# Reshaping a minibinder against a Rhizobium MmcQ/YjbR family protein

The starting design was an 84-residue minibinder that laid two helices across a mostly helical face of its target, an MmcQ/YjbR family DNA-binding protein from Rhizobium.

Target sequence: MTDEDLISLALCLPEAAENSHFGTRDFRVRGKIFMTLPGPDFCVVKLTPDQQQMALATMPGDIMAVPGGWGLKGFARLFHHDADHETIRSLVQRAWRNVAPKSMALPEGSAPCRLRRSAANRPHNPRNRRARHHSR

Starting design: QSKEDRRIFKELVANIKYVLKVALKFVKSQKKKGESLKDIKEVLSDSFFIKYFSLLRRGKNLSKKNKKKILKMYLKAKKTVMSQ

Folding the sequences together gives this model.
Amino acid sequence: MTDEDLISLALCLPEAAENSHFGTRDFRVRGKIFMTLPGPDFCVVKLTPDQQQMALATMPGDIMAVPGGWGLKGFARLFHHDADHETIRSLVQRAWRNVAPKSMALPEGSAPCRLRRSAANRPHNPRNRRARHHSR
Amino acid sequence: QSKEDRRIFKELVANIKYVLKVALKFVKSQKKKGESLKDIKEVLSDSFFIKYFSLLRRGKNLSKKNKKKILKMYLKAKKTVMSQ
Repeated sequence: MTDEDLISLALCLPEAAENSHFGTRDFRVRGKIFMTLPGPDFCVVKLTPDQQQMALATMPGDIMAVPGGWGLKGFARLFHHDADHETIRSLVQRAWRNVAPKSMALPEGSAPCRLRRSAANRPHNPRNRRARHHSR
Repeated sequence: QSKEDRRIFKELVANIKYVLKVALKFVKSQKKKGESLKDIKEVLSDSFFIKYFSLLRRGKNLSKKNKKKILKMYLKAKKTVMSQ
């Protein structure tokens, strides 16, 4: 997924808005950051610590914990250039869900989880290769 | 080729077993925190859906026999977790 595709995906979420902090692009709902775009190779999504542990287990190489205290809070690096689109969509939507008010719902058409499961019947995606790690 | 197939297969088997362990721990943790069963299952369903794509990508060079075995193991793990 390109940075443009990722940004469009994030901004399509209800009340999502782009902002910045110290020169880093961020994406917020009701003033709370759910995603940032700090470098050329990854975005950062706000997961809970338990959700981060699940993501690390299920998607080895597509996800890593942010180094330091932010990683302990559940922030995770997502390698969106190499990960498949369904992985990226699911995690970006999860991050938005974590910070958005519970009363704010996803529009039915913007949460095609059922469609993603249909796409899961496809044999493979050659772009989804072995993980690339950015050690810090 | 046969060596590479066995290596990838062993890695994916170990990963599926680890995912099962982490997912069961996730369920217990979320229940203790008072999370609703609906919310727990939504996260689990999304996680296993994404795991399916990860298995297809990492196992693209597996033999047809070993792809079937991995899929069977994945489905069993998912069923175990989703039945909690």

On the binder's first helix, Y18, V19, V22, A23 and F26 covered target residues D50, M54, A57 and T58, while S29, Q30 and K33 made polar contacts with D50. On the second, I50 rested against target M59, T87 and S90, with F49 and F53 on E86. Binder D46 and R57 formed salt bridges with target R94 and D84, respectively.

All structures and binding outcomes here were computed, and none was measured in the lab. Each candidate was compared with its parent sequence, the best design up to that point.

## 1. F49L

Binder F49, on the second helix, lay against target E86. The F49L variant was predicted to bind far better and became the parent sequence. Leucine made no steady contact with the target, so the contacts did not explain the gain. The smaller side chain may have helped the helix settle.

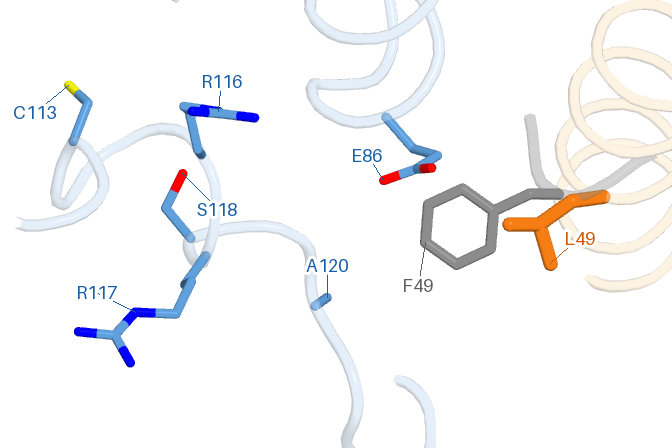
F49L near target E86 and residues including C113 and R116, with the old side chain gray, the new one orange and the target's residues blue. Dashes in these pictures mark polar contacts in a single prediction; a bond that most other predictions lack is treated as absent in the text.

## 2. V19T

Binder V19, on the first helix, touched target A57 and T58. Introduced into this binder, V19T was a large setback for predicted binding and was discarded. The complex could no longer be modelled with confidence. Threonine is about valine's size but trades a methyl for a hydroxyl, which suggested that this spot needed a nonpolar surface.

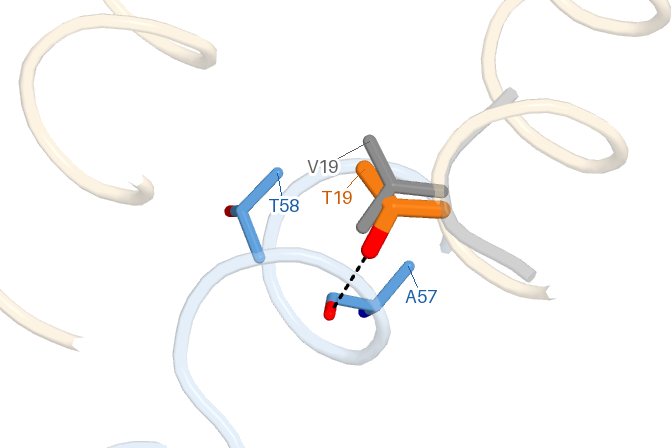
V19T beside target A57 and T58.

## 3. S47F

Binder S47, on the second helix, only grazed target M54 and T58. In the parent sequence, S47F produced a large gain in predicted binding and was carried forward.

The ring nestled among target Q51, M54, A55 and L91, apparently filling a largely hydrophobic hollow that serine had left empty. Elsewhere, binder I50 reached target L91, binder N15 hydrogen-bonded to the backbone of target A57, and binder R57 added a salt bridge with target D62.

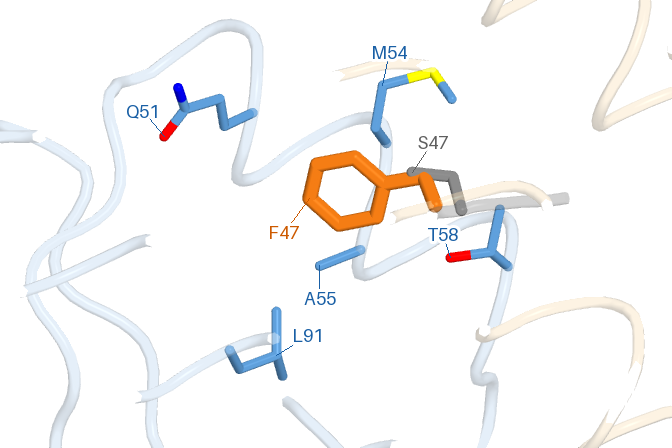
S47F among target Q51, M54, A55, T58 and L91.

## 4. E42S

Binder E42, on the second helix, brushed target R94. The E42S variant showed neither gain nor loss in predicted binding and was not kept. Serine hydrogen-bonded to R94 through both side chain and backbone, but those bonds may only have offset the lost attraction between glutamate and arginine.

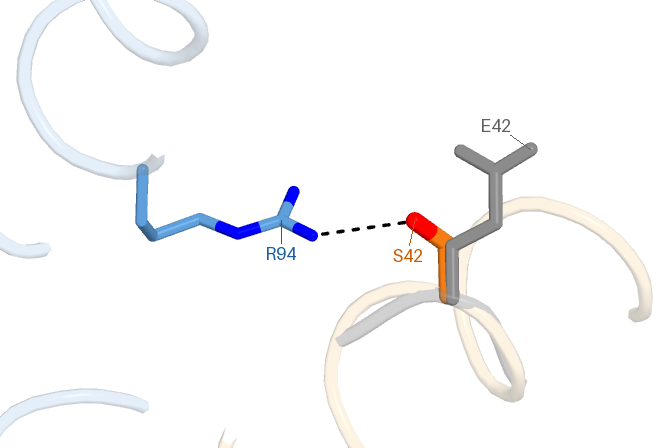
E42S next to target R94.

## 5. K33M, F47W and S54Y

In the binder, K33 formed a salt bridge with target D50, F47 occupied the hollow by M54 and L91, and S54 skimmed T58. Together, K33M, F47W and S54Y were a major setback for predicted binding, and the parent sequence stood.

The binder shifted. Its W47 extended to target T58 and M59 and hydrogen-bonded to S90, and its Y54 leaned on P60, but its M33 only grazed T48. Target D50 lost its bonds to binder positions 30 and 33, and binder D46 swapped target R94 for R89. Added bulk and the missing charge could both have contributed, and no single change could be blamed.

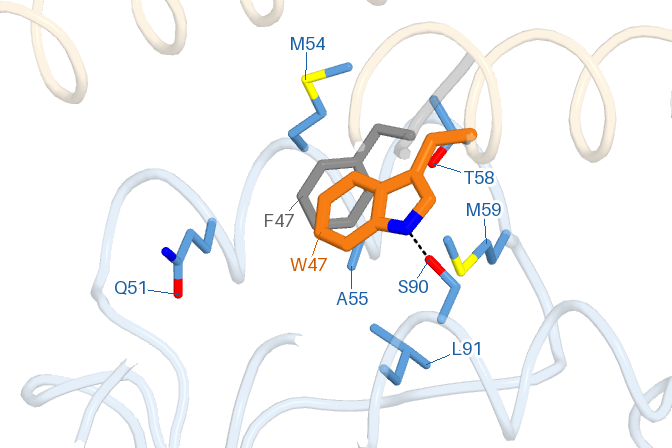
F47W among target Q51, M54, A55, T58, M59, S90 and L91.

## 6. F26Y

Binder F26, on the first helix, covered target D50, Q51 and M54. F26Y produced no net change in predicted binding and was set aside. Tyrosine kept D50 and M54 but lost Q51. The ring probably did the useful work, with little added by the hydroxyl.

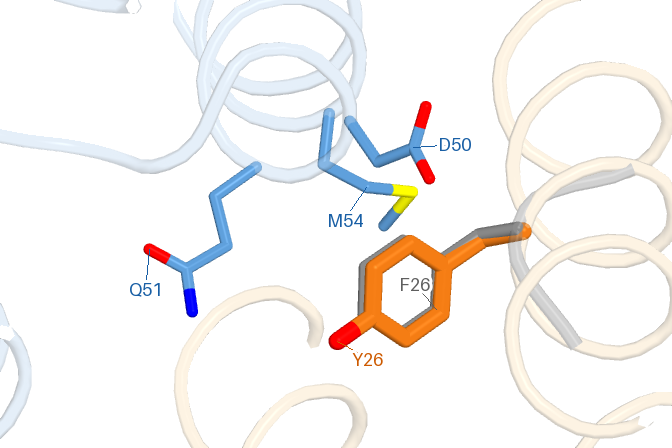
F26Y against target D50, Q51 and M54.

## 7. K51Y

Binder K51, on the second helix, rested on target T58. The K51Y variant was predicted to bind about as well as the parent sequence, which stayed in place. Tyrosine also rested on T58, suggesting that the lysine's charge was dispensable. New contacts nearby, including a hydrogen bond from binder S54 to the target T58 backbone, brought no evident benefit.

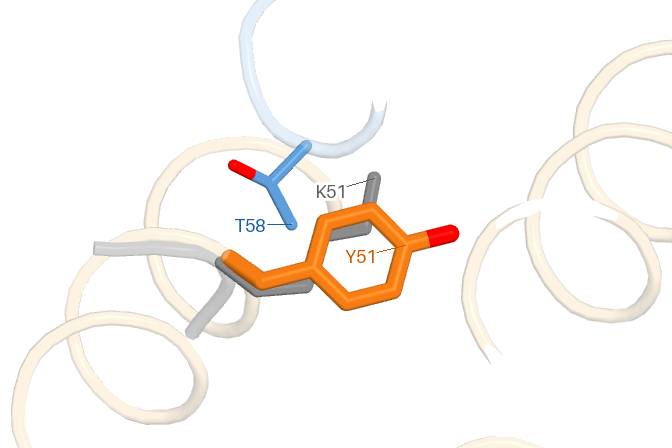
K51Y beside target T58.

## 8. V43W

In the parent sequence, V43 on the binder's second helix sat against target Q51. V43W was a severe setback for predicted binding and was rejected. Tryptophan touched both Q51 and R94, but binder F47 and I50 lost contact with target L91. The bulky indole probably propped the helix away from the hydrophobic hollow.

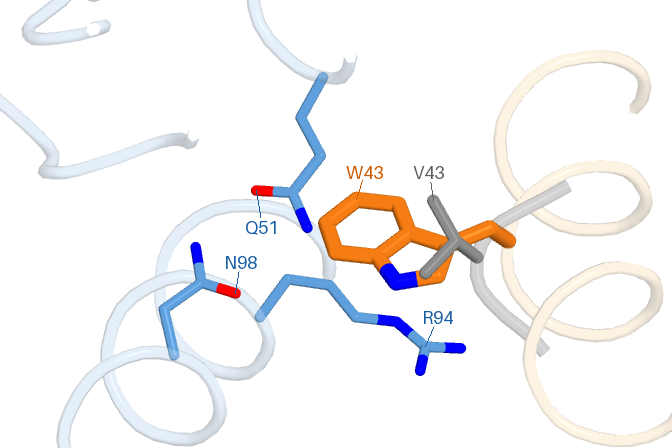
V43W near target Q51, R94 and N98.

## 9. D46V

Binder D46, on the second helix, formed a salt bridge with target R94. D46V left predicted binding essentially unchanged and was not adopted. Valine gave up the bridge and only brushed target S90. The ion pair evidently contributed little, as is common where water competes for the charges.

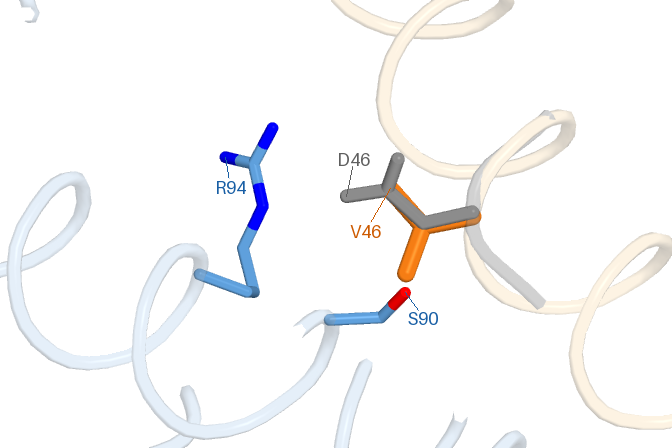
D46V near target S90 and R94.

## 10. V22I

Binder V22, on the first helix, touched target Q53, M54 and A57. The V22I variant neither gained nor lost in predicted binding, so valine stayed. Isoleucine met the same residues, suggesting that there was room for its extra carbon but little more surface to bury.

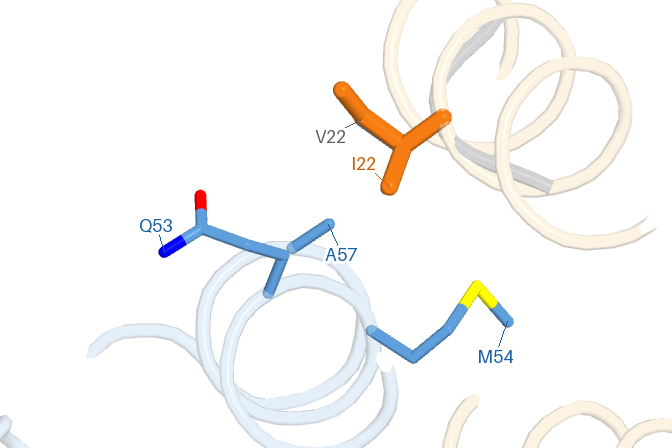
V22I against target Q53, M54 and A57.

## 11. F26M, E42I and F47W

Binder F26 covered target D50, Q51 and M54, binder E42 lay at the fringe of target R94, and binder F47 filled the hollow. Combined, F26M, E42I and F47W were a large setback for predicted binding and were dropped.

No reliable placement of the binder emerged. Both candidates containing F47W had fared badly, hinting that tryptophan was too large there. It was never tested alone, however, and losing the ring at binder position 26 could also have mattered.

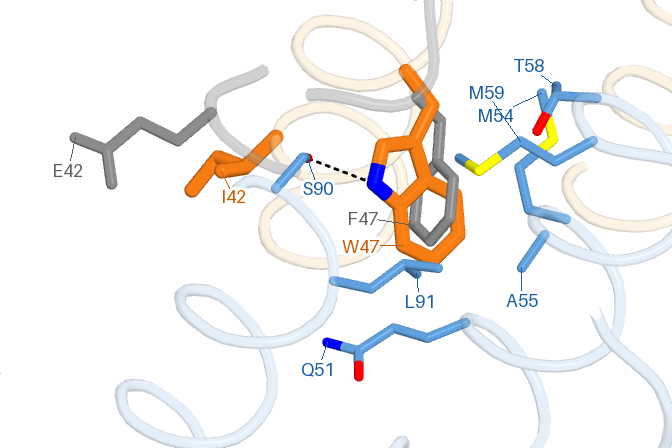
F47W and E42I, shown with target residues including Q51, M54, A55 and L91.

## 12. V19N, V22L and R58W

Binder V19 and V22 together covered target Q53, M54, A57 and T58, while binder R58, on the second helix, scarcely reached target P60. V19N, V22L and R58W produced a large loss in predicted binding and were not retained.

The model could not dock this candidate with confidence. A polar residue at binder position 19 was the natural suspect, given V19T, although the other changes could not be cleared.

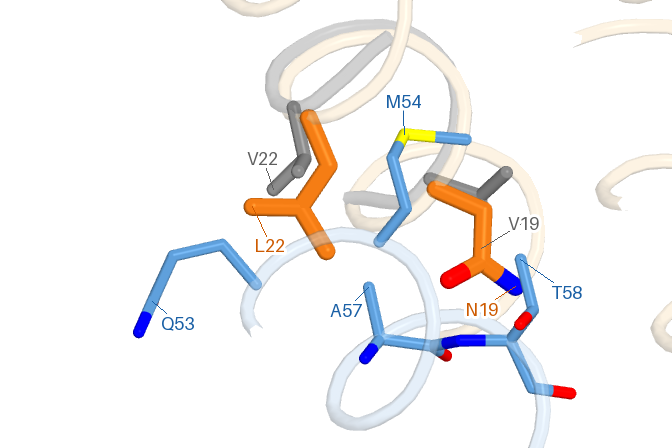
V22L and V19N near target Q53, M54, A57 and T58, with the variant laid onto the earlier design's pose.

## 13. I50K

Binder I50, on the second helix, sat among target M59, T87, S90 and L91. The I50K variant was predicted to bind far worse and was discarded. Lysine kept M59 and T87 but lost S90 and L91, and the salt bridge from binder R57 to target D62 disappeared. A flexible, charged side chain was probably a poor substitute for a branched hydrophobe in this sheltered spot.

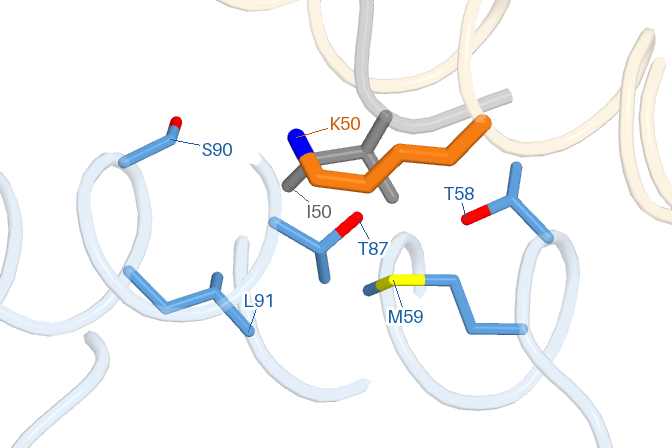
I50K among target T58, M59, T87, S90 and L91.

## 14. A23L, E42S and K51H

Binder A23, on the first helix, touched target M54, while binder E42 brushed target R94 and binder K51 rested on target T58. Together, A23L, E42S and K51H were an improvement for predicted binding, and this candidate became the parent sequence.

The new leucine and histidine kept their predecessors' partners, and the serine again hydrogen-bonded to R94. Binder I50 and S54 gained contacts with target T58, while binder F26 lost target Q51 and binder S29 lost its hydrogen bond to target D50. Fuller coverage of M54 by leucine was a plausible explanation, since E42S alone had been neutral, but neither A23L nor K51H was isolated.

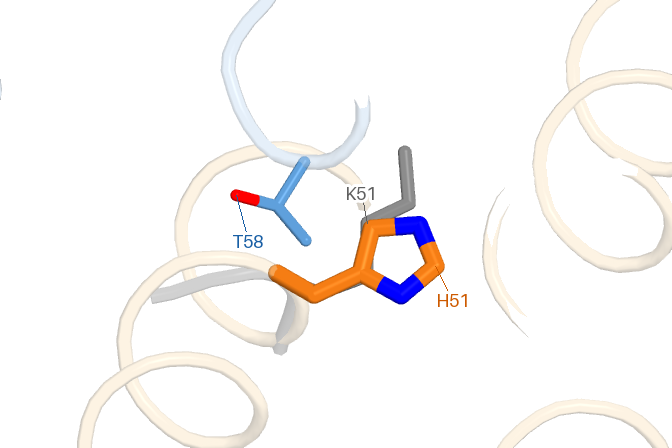
K51H beside target T58.

## 15. F53R

Binder F53, on the second helix, lay across target D84 and E86. F53R produced no net change in predicted binding and was passed over. Arginine kept both contacts and added a salt bridge with D84. It suited this acidic patch, but the cost of stripping water from the charges may have cancelled the benefit.

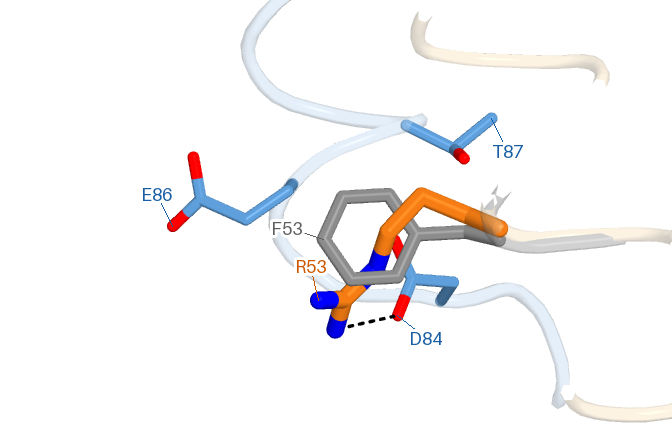
F53R near target D84, E86 and T87.

## 16. H51F

Binder H51 rested on target T58. The H51F variant was predicted to bind about equally well, and histidine stayed. Phenylalanine held the same contact, although binder I50 lost touch with T58. As with K51Y, the position seemed tolerant of quite different side chains.

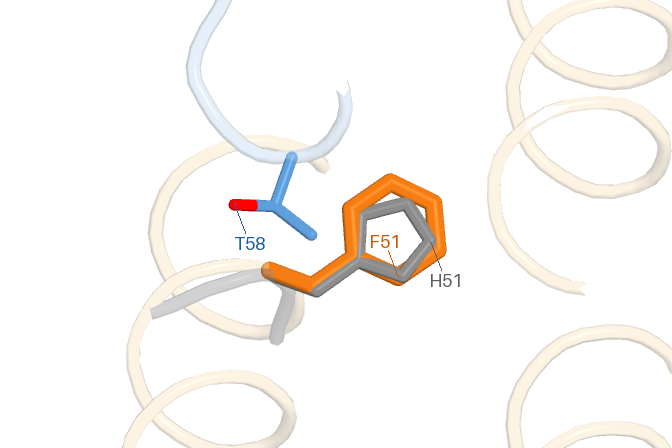
H51F beside target T58.

## The resulting design

The best design was candidate 14, carrying A23L, E42S, S47F, F49L and K51H. It was predicted to bind far better than the starting design, with a confidently modelled interface.

Final sequence: QSKEDRRIFKELVANIKYVLKVLLKFVKSQKKKGESLKDIKSVLSDFFLIHYFSLLRRGKNLSKKNKKKILKMYLKAKKTVMSQ

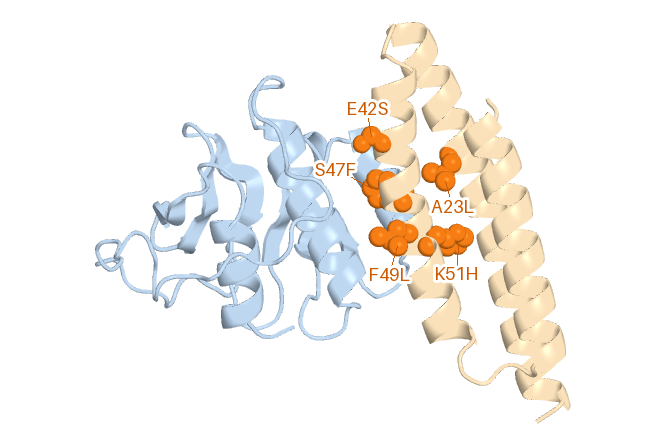
The whole final complex, with the target pale blue, the binder pale orange and the side chains that differ from the start as orange spheres.

## What this target wants from a binder

The predictions favor nonpolar coverage of target M54, A55, A57, T58, M59 and L91. On the binder's second helix, that means phenylalanine at 47, a branched hydrophobe at 50 and a compact residue at 43. Leucine is preferred to phenylalanine at 49, for reasons the contacts leave open. On the first helix, the models favor valine at 19 and accept valine or isoleucine at 22 and either phenylalanine or tyrosine at 26. Leucine at 23 has support only in combination.

The rim appears more forgiving. Binder positions 42, 46, 51 and 53 accepted different chemistry, and extra hydrogen bonds or salt bridges there did not by themselves improve predicted binding. The links from binder Q30 and K33 to target D50, and from binder R57 to target D62 and D84, persisted in the final model but were never tested individually.

The predictions argue against a polar residue at binder position 19, lysine at 50 and tryptophan at 43, and, less certainly, against tryptophan at 47.